# Editing a nanobody against a BrnT family toxin

Target, a bacterial BrnT family toxin: MQWEWDDAKNVANTEKHGVSFEEALQVFTDPNGIEKEDLAHSTPKERRFWRTGRLKSGRIVTVVYTLQGDNIRLISAQERRRERREYEQAKKGAKG

Starting nanobody, numbered sequentially like the target: EVQLVESGGGLVQTGDSLRLSCAASGSDAAIDAMAWFRQAPGKQRELVARVILLNYTTYADFAKVRFTISRDTAKQTVYLQMSSLRPEDTAVYYCAVRILFDEYWGQGTQVTVSS

The predicted pose of the binder on its target:
């Protein structure tokens, strides 16, 4: 299993959103991360998901990804106002 | 530091079932993959089964029918349910987890299947 992405999309995402896919991987180690299936874009052959988590920089980023065999493919990464709000509200309600 | 503790191994007879467990501790980070490997005497370590992210599973051919991998994310625990065991399943079974690019391994648990 490995993490993968299109290099051109990584460059474009970095220029447009200020987040590289390398940096965005940090959302997957956040135990408070919120993950959902994107039912509107999922098909039986290709399921699509998004995960919102906190980067080491403190930014809260939402990553869109798909599963392709044993590989996890990143599609986009950006800060999203609604998902950040949901993340912050869930964190306030979750006590360790 | 991540610590993995396997349990559930032992001596059983052909046809029996066993359930292996592996609990991960020592890290707050989410685990993106959990797997079972096995190593029989004189053979190379081989994948048995793997589960990633939202329970996407992969099995070795010998395991597809007889073994089931599952995880309990809240307990950070992965299981291997083994049924219809055969002498050739005799091996040390190892739990492995991955956090991005870092792999962590358990000490192994012995499974011995007598004829």
């Amino acid at each position: 299993m490995q993490w993968e992405w299109d290099d051109a999309k990584n460059v474009a995402n970095t220029e447009k959103h200020g987040v590289s896919f390398e940096e965005a991987l940090q959302v997957f180690t956040d135990p408070n991360g919120i993950e959902k299936e994107d039912l509107a874009h999922s098909t039986p052959k290709e399921r699509r998901f998004w995960r919102t988590g906190r980067l080491k920089s403190g930014r809260i980023v939402t990553v869109v990804y798909t599963l392709q065999g044993d590989n996890i493919r990143l599609i986009s990464a950006q800060e999203r106002r609604r998902e950040r709000r949901e993340y912050e509200q869930a964190k306030k309600g979750a006590k360790g | 530091e991540v610590q993995l503790v396997e349990s559930g191994g032992g001596l059983v007879q052909t046809g029996d079932s066993l359930r292996l467990s592996c609990a991960a501790s020592g890290s707050d980070a989410a685990i993106d993959a959990m797997a079972w490997f096995r190593q029989a005497p004189g053979k190379q370590r081989e994948l048995v089964a793997r589960v990633i992210l939202l329970n996407y599973t992969t099995y070795a051919d010998f395991a597809k029918v007889r073994f089931t991998i599952s995880r309990d994310t809240a307990k950070q625990t992965v299981y291997l349910q083994m049924s219809s065991l055969r002498p050739e399943d005799t091996a040390v079974y190892y739990c492995a987890v991955r956090i991005l690019f870092d792999e962590y391994w358990g000490q192994g648990t012995q499974v011995t299947v007598s004829s």

Every structure described here is computed, and every gain, loss or neutral effect is an estimate rather than a measurement.

## The contacts of CDR2 and CDR1

What does p.Tyr56Asp, in CDR2, do to the starting design, our first template? It ranks worse. The binder's Tyr56 rests against target Leu67, whereas the aspartate variant cannot be placed reliably. A short, charged side chain is probably a poor partner for that leucine. The template changes only when a trial beats it.

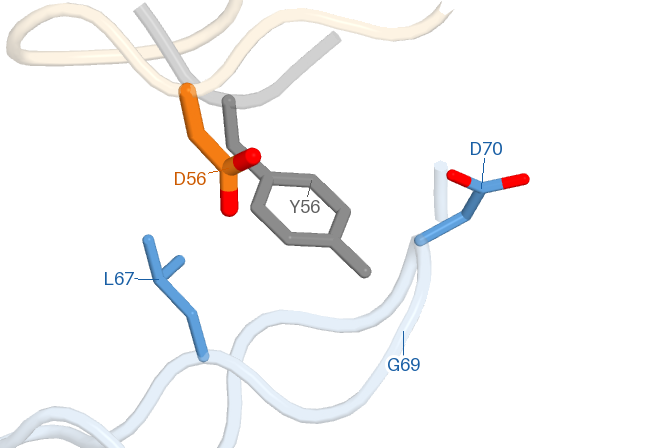
The edit p.Tyr56Asp, with the old side chain gray, the new one orange, and target Leu67, Gly69 and Asp70 blue. In every panel, a dashed line is a polar contact in that particular model; only those that persist from model to model count as bonds in the text.

How do p.Asp28Ser and p.Asp32Arg fare together in CDR1? They come out behind in the prediction. In the template, Asp28 grazes target Pro31 and Asp32 lies against target Trp3. The variant's position is uncertain. Arginine may be too bulky here, but either edit could be responsible.

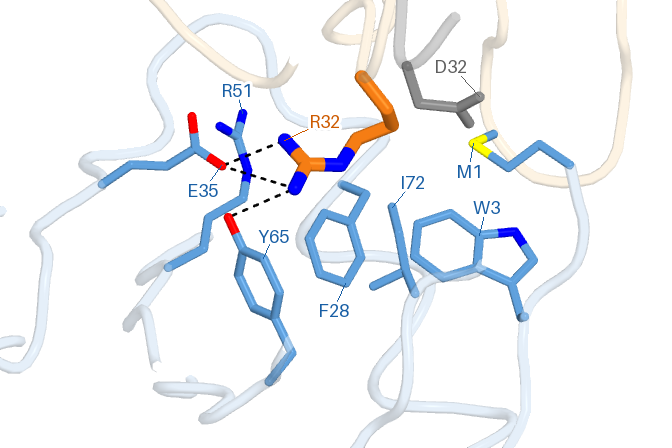
The edit p.Asp32Arg, with target residues including Met1, Trp3 and Phe28.

Does CDR2 accept p.Leu53His? This edit is predicted to diminish binding. The binder's Leu53 nestles among target Phe28, Tyr65 and Ile72, and no dependable arrangement emerges with histidine. Its polar ring likely suits this hydrophobic patch less well.

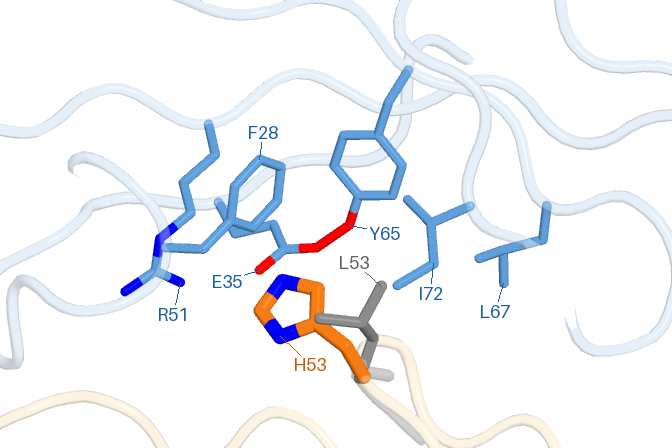
The p.Leu53His variant overlaid on the template's pose, near target Phe28, Tyr65 and Ile72.

## CDR3 and the target's N-terminal region

What happens when p.Leu100Val shortens a CDR3 side chain? The design ranks worse. The binder's Leu100 touches target Trp3, Leu25 and Thr29, while the variant's contacts are unresolved. Valine is also hydrophobic, so the loss may reflect its shorter reach or different branching.

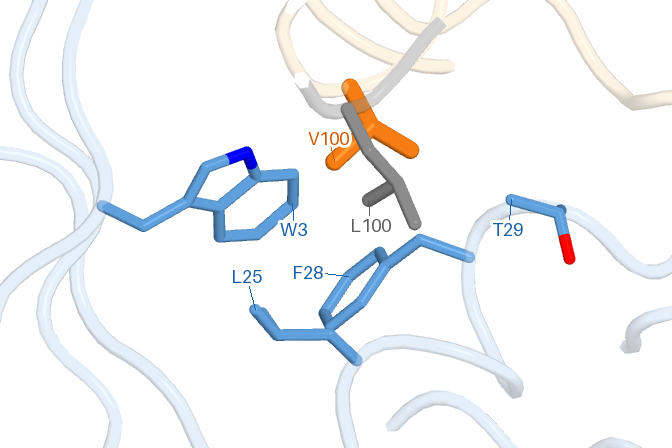
The edit p.Leu100Val beside target Trp3, Leu25, Phe28 and Thr29.

And if p.Leu100Met is combined with p.Tyr56Arg? The pair falls behind in the prediction. Flexible chains replace both the leucine on target Trp3, Leu25 and Thr29 and the ring on target Leu67, leaving no trustworthy model of the complex. Packing could suffer at either site, and the trial cannot separate them.

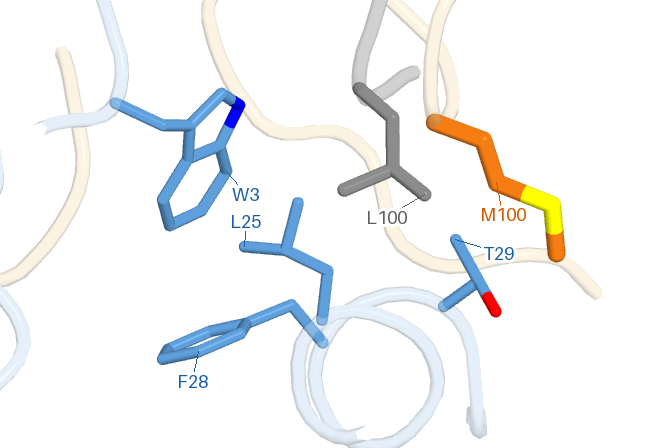
The edit p.Leu100Met overlaid on the template's pose, with target Trp3, Leu25, Phe28 and Thr29.

Does exchanging one positive residue for another, with p.Arg98Lys in CDR3, matter? It ranks better and becomes the template. Like arginine, lysine packs against target Met1 and hydrogen-bonds to its backbone. The binder's Asp32 now also touches Met1, so the smaller side chain perhaps lets the loops settle more closely around the target's terminus.

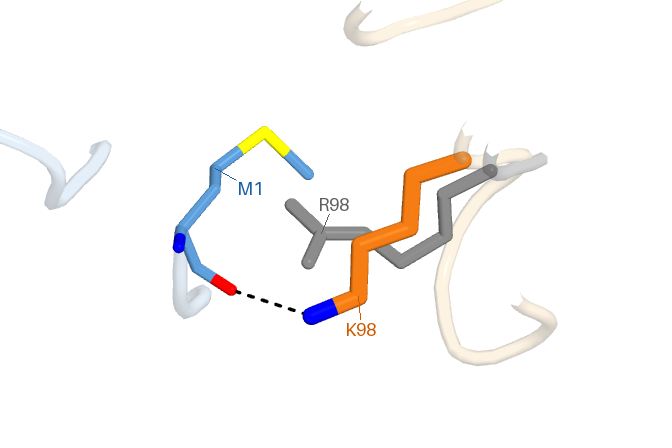
The edit p.Arg98Lys next to target Met1.

## The patch around target Ile72

How does a large aromatic ring, introduced by p.Leu53Trp, fare? It ranks far worse. Leucine's fit against target Phe28, Tyr65 and Ile72 gives way to an uncertain placement. Taken with the histidine trial, this suggests a site that prefers a compact aliphatic group to a rigid ring.

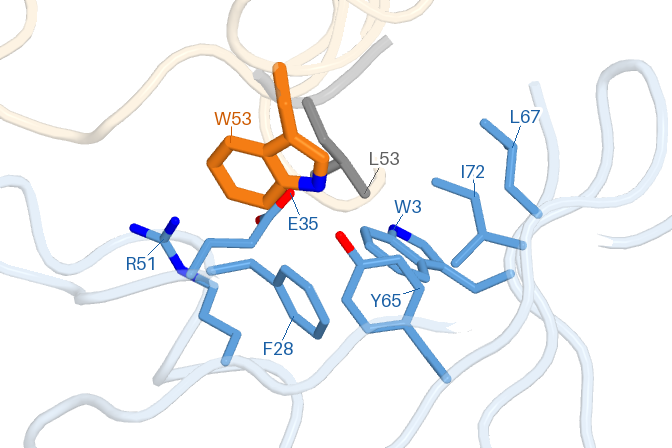
The edit p.Leu53Trp among target residues including Phe28, Tyr65 and Ile72.

What about p.Ile52Arg, next door in CDR2? It is predicted to diminish binding sharply. The template's Ile52 sits against target Met1, Asp70 and Ile72. Arginine could in principle pair with Asp70, but no convincing complex appears, and the lost hydrophobic packing probably matters more.

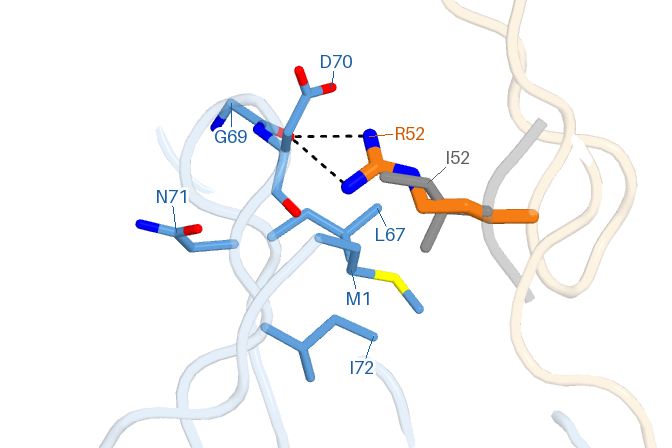
The edit p.Ile52Arg, with target residues including Met1, Asp70 and Ile72.

## The CDR1 rim

Does p.Asp28Tyr change anything? It comes out about level in the prediction and is not kept. Tyrosine, like aspartate, only brushes target Pro31, which may be why such different chemistry counts for so little.

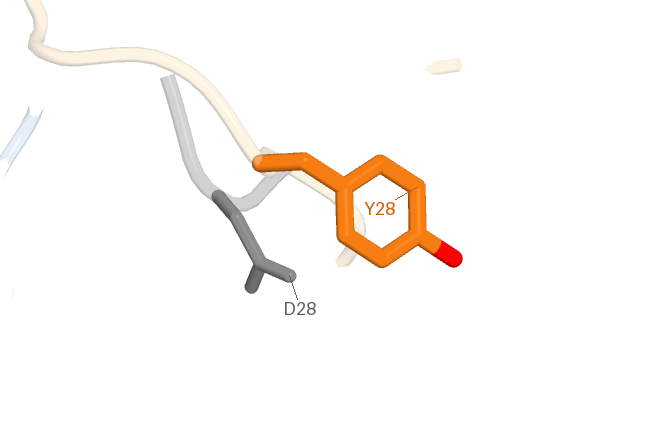
The edit p.Asp28Tyr, with no target residue close enough to draw.

What follows when p.Ala29Gly removes a single methyl group? The variant ranks worse. Both residues make only glancing contact with target Thr29, so the contacts do not explain the result. Glycine might make the loop more flexible.

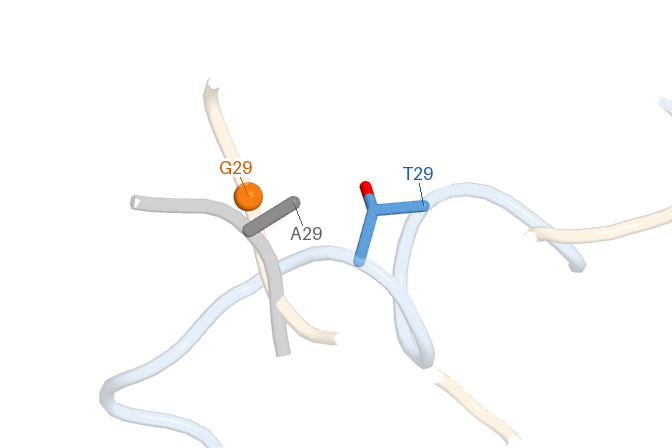
The edit p.Ala29Gly near target Thr29.

## The surfaces around target Leu67 and Trp3

How does p.Tyr56Glu compare with the template? It lands far behind in the prediction. Tyrosine's ring is no longer there to cover target Leu67, and the variant has no clear binding position. Glutamate reaches farther than aspartate yet also loses, hinting that negative charge is unwelcome here.

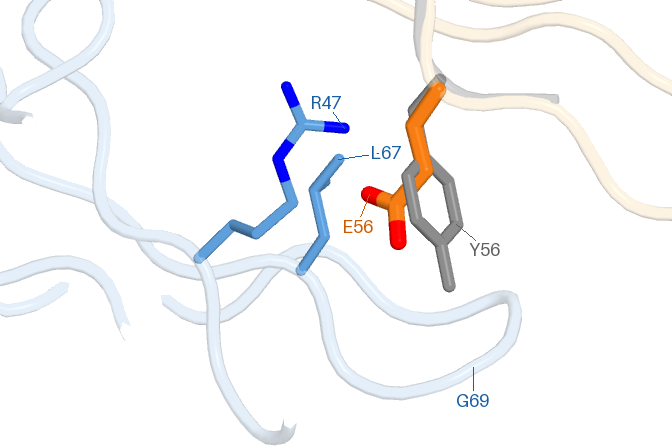
The p.Tyr56Glu variant overlaid on the template's pose, with target Arg47, Leu67 and Gly69.

What do p.Asp32Gly and p.Tyr56Phe do together? They rank far worse. The template's Asp32 touches target Met1 and Trp3, and its Tyr56 touches target Leu67, but the new contacts cannot be trusted. Glycine gives up a side chain and phenylalanine a hydroxyl, and either loss could matter.

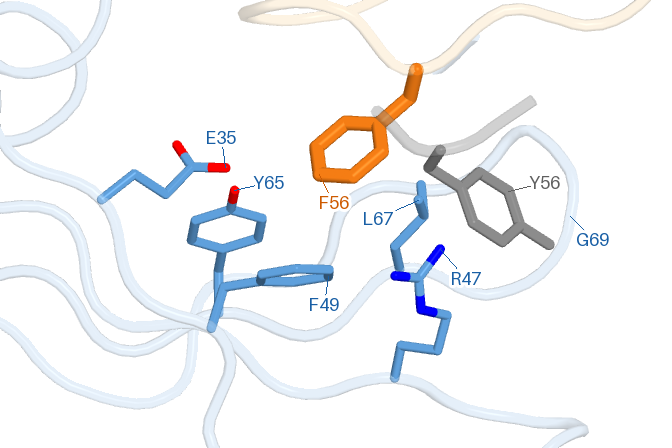
The edit p.Tyr56Phe, with target residues including Arg47, Phe49 and Leu67.

And p.Tyr56Lys with p.Leu100Ile? Predicted binding is greatly diminished. In this template, Leu100 adds a backbone hydrogen bond to target Trp3 to its packing, while Tyr56 still meets target Leu67. The variant cannot be positioned with confidence. Isoleucine's branching might disturb CDR3, or lysine might be repelled by target Arg47.

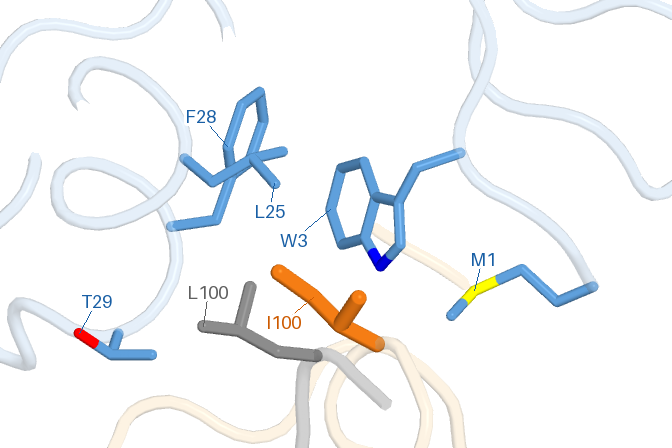
The edit p.Leu100Ile overlaid on the template's pose, near target Trp3, Leu25 and Thr29.

Where does p.Tyr56Asn stand when paired with p.Phe101Tyr in CDR3? The pair comes out ahead in the prediction, and both edits enter the template. Asn56 keeps the contact with target Leu67 and gains a hydrogen bond to target Arg47. Tyr101 lies against target Trp3 and Leu25, as phenylalanine does. The new bond is a plausible contributor, though neither edit is tested alone.

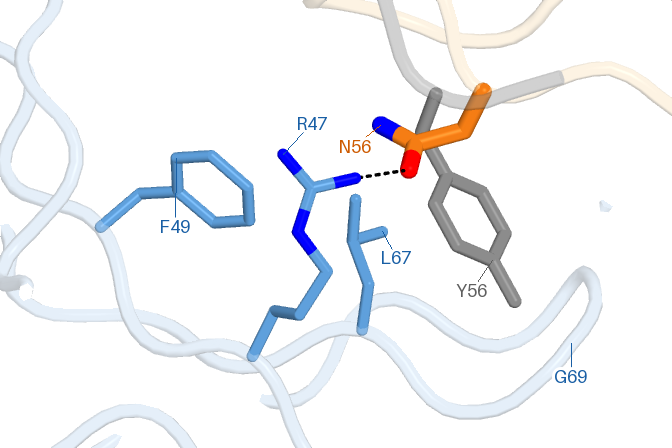
The edit p.Tyr56Asn with target Arg47, Phe49, Leu67 and Gly69.

What if p.Asn56Asp turns that amide into an acid? The design ranks far worse. Asparagine engages target Arg47 and Leu67, but aspartate yields no reliable complex, despite the chance of a salt bridge. Since their shapes are similar, the likely cause is the charge, perhaps repelled by target Asp70, or the loss of a hydrogen-bond donor.

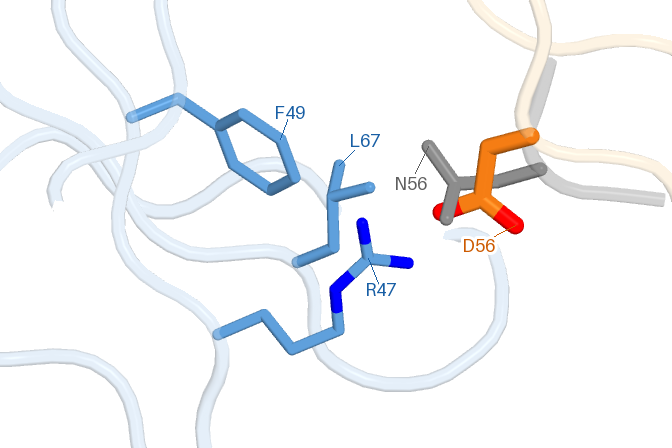
The edit p.Asn56Asp beside target Arg47, Phe49 and Leu67.

How does the opposite exchange, p.Asp32Asn, play out in CDR1? It is predicted to boost binding greatly and joins the template. Asn32 still packs against target Met1 and Trp3 and adds a hydrogen bond to the backbone of target Phe28. An amide can donate to a backbone carbonyl, which a carboxylate cannot, and it probably also costs less to bury.

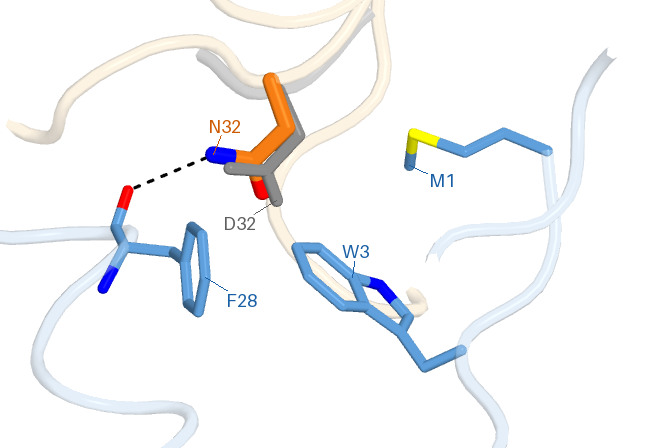
The edit p.Asp32Asn with target Met1, Trp3 and Phe28.

What does p.Leu100Glu do in CDR3? It comes out far behind in the prediction. Leucine covers target Trp3, Leu25 and Thr29, whereas the glutamate variant's placement is doubtful. Pressing a charge against this largely nonpolar surface is likely costly.

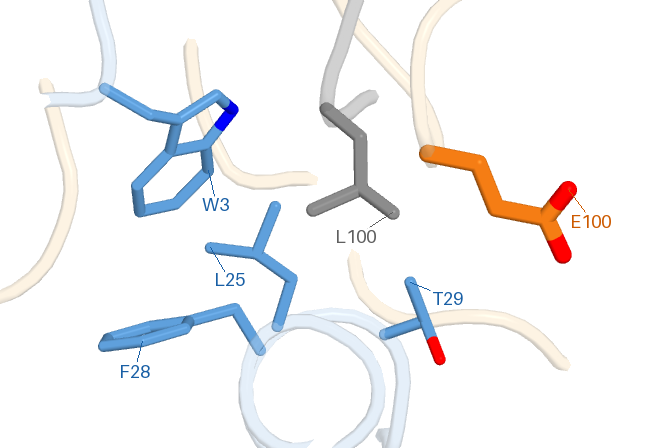
The edit p.Leu100Glu beside target Trp3, Leu25, Phe28 and Thr29.

## The whole interface

The best design carries p.Asp32Asn, p.Tyr56Asn, p.Arg98Lys and p.Phe101Tyr. It ranks far better than the start, and its interface is predicted with confidence.

Its sequence: EVQLVESGGGLVQTGDSLRLSCAASGSDAAINAMAWFRQAPGKQRELVARVILLNNTTYADFAKVRFTISRDTAKQTVYLQMSSLRPEDTAVYYCAVKILYDEYWGQGTQVTVSS

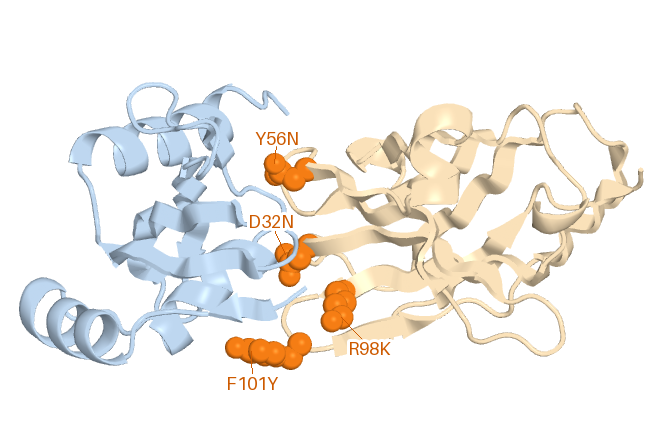
The final complex, with the target pale blue, the binder pale orange and the changed side chains as orange spheres.

The predictions favor a binder that keeps its aliphatic contacts: Ile52 against target Met1 and Ile72, Leu53 among target Phe28, Tyr65 and Ile72, and Leu100 on target Trp3, Leu25 and Thr29, with an aromatic neighbor at 101.

Around these, they favor neutral amides at binder positions 32 and 56, bonding to the target's Phe28 backbone and Arg47 respectively, although the gain with Asn56 is seen only alongside Tyr101. Lysine is preferred to arginine at 98, against target Met1. The binder's Ala30 backbone bond to target Thr29, its Ala33 contact with target Met1 and its Arg50 salt bridge to target Asp70 persist but are untested.

The predictions argue against rings at binder position 53, arginine at 52, acids at 32, 56 or 100, glycine at 29, and even a modest shortening of Leu100.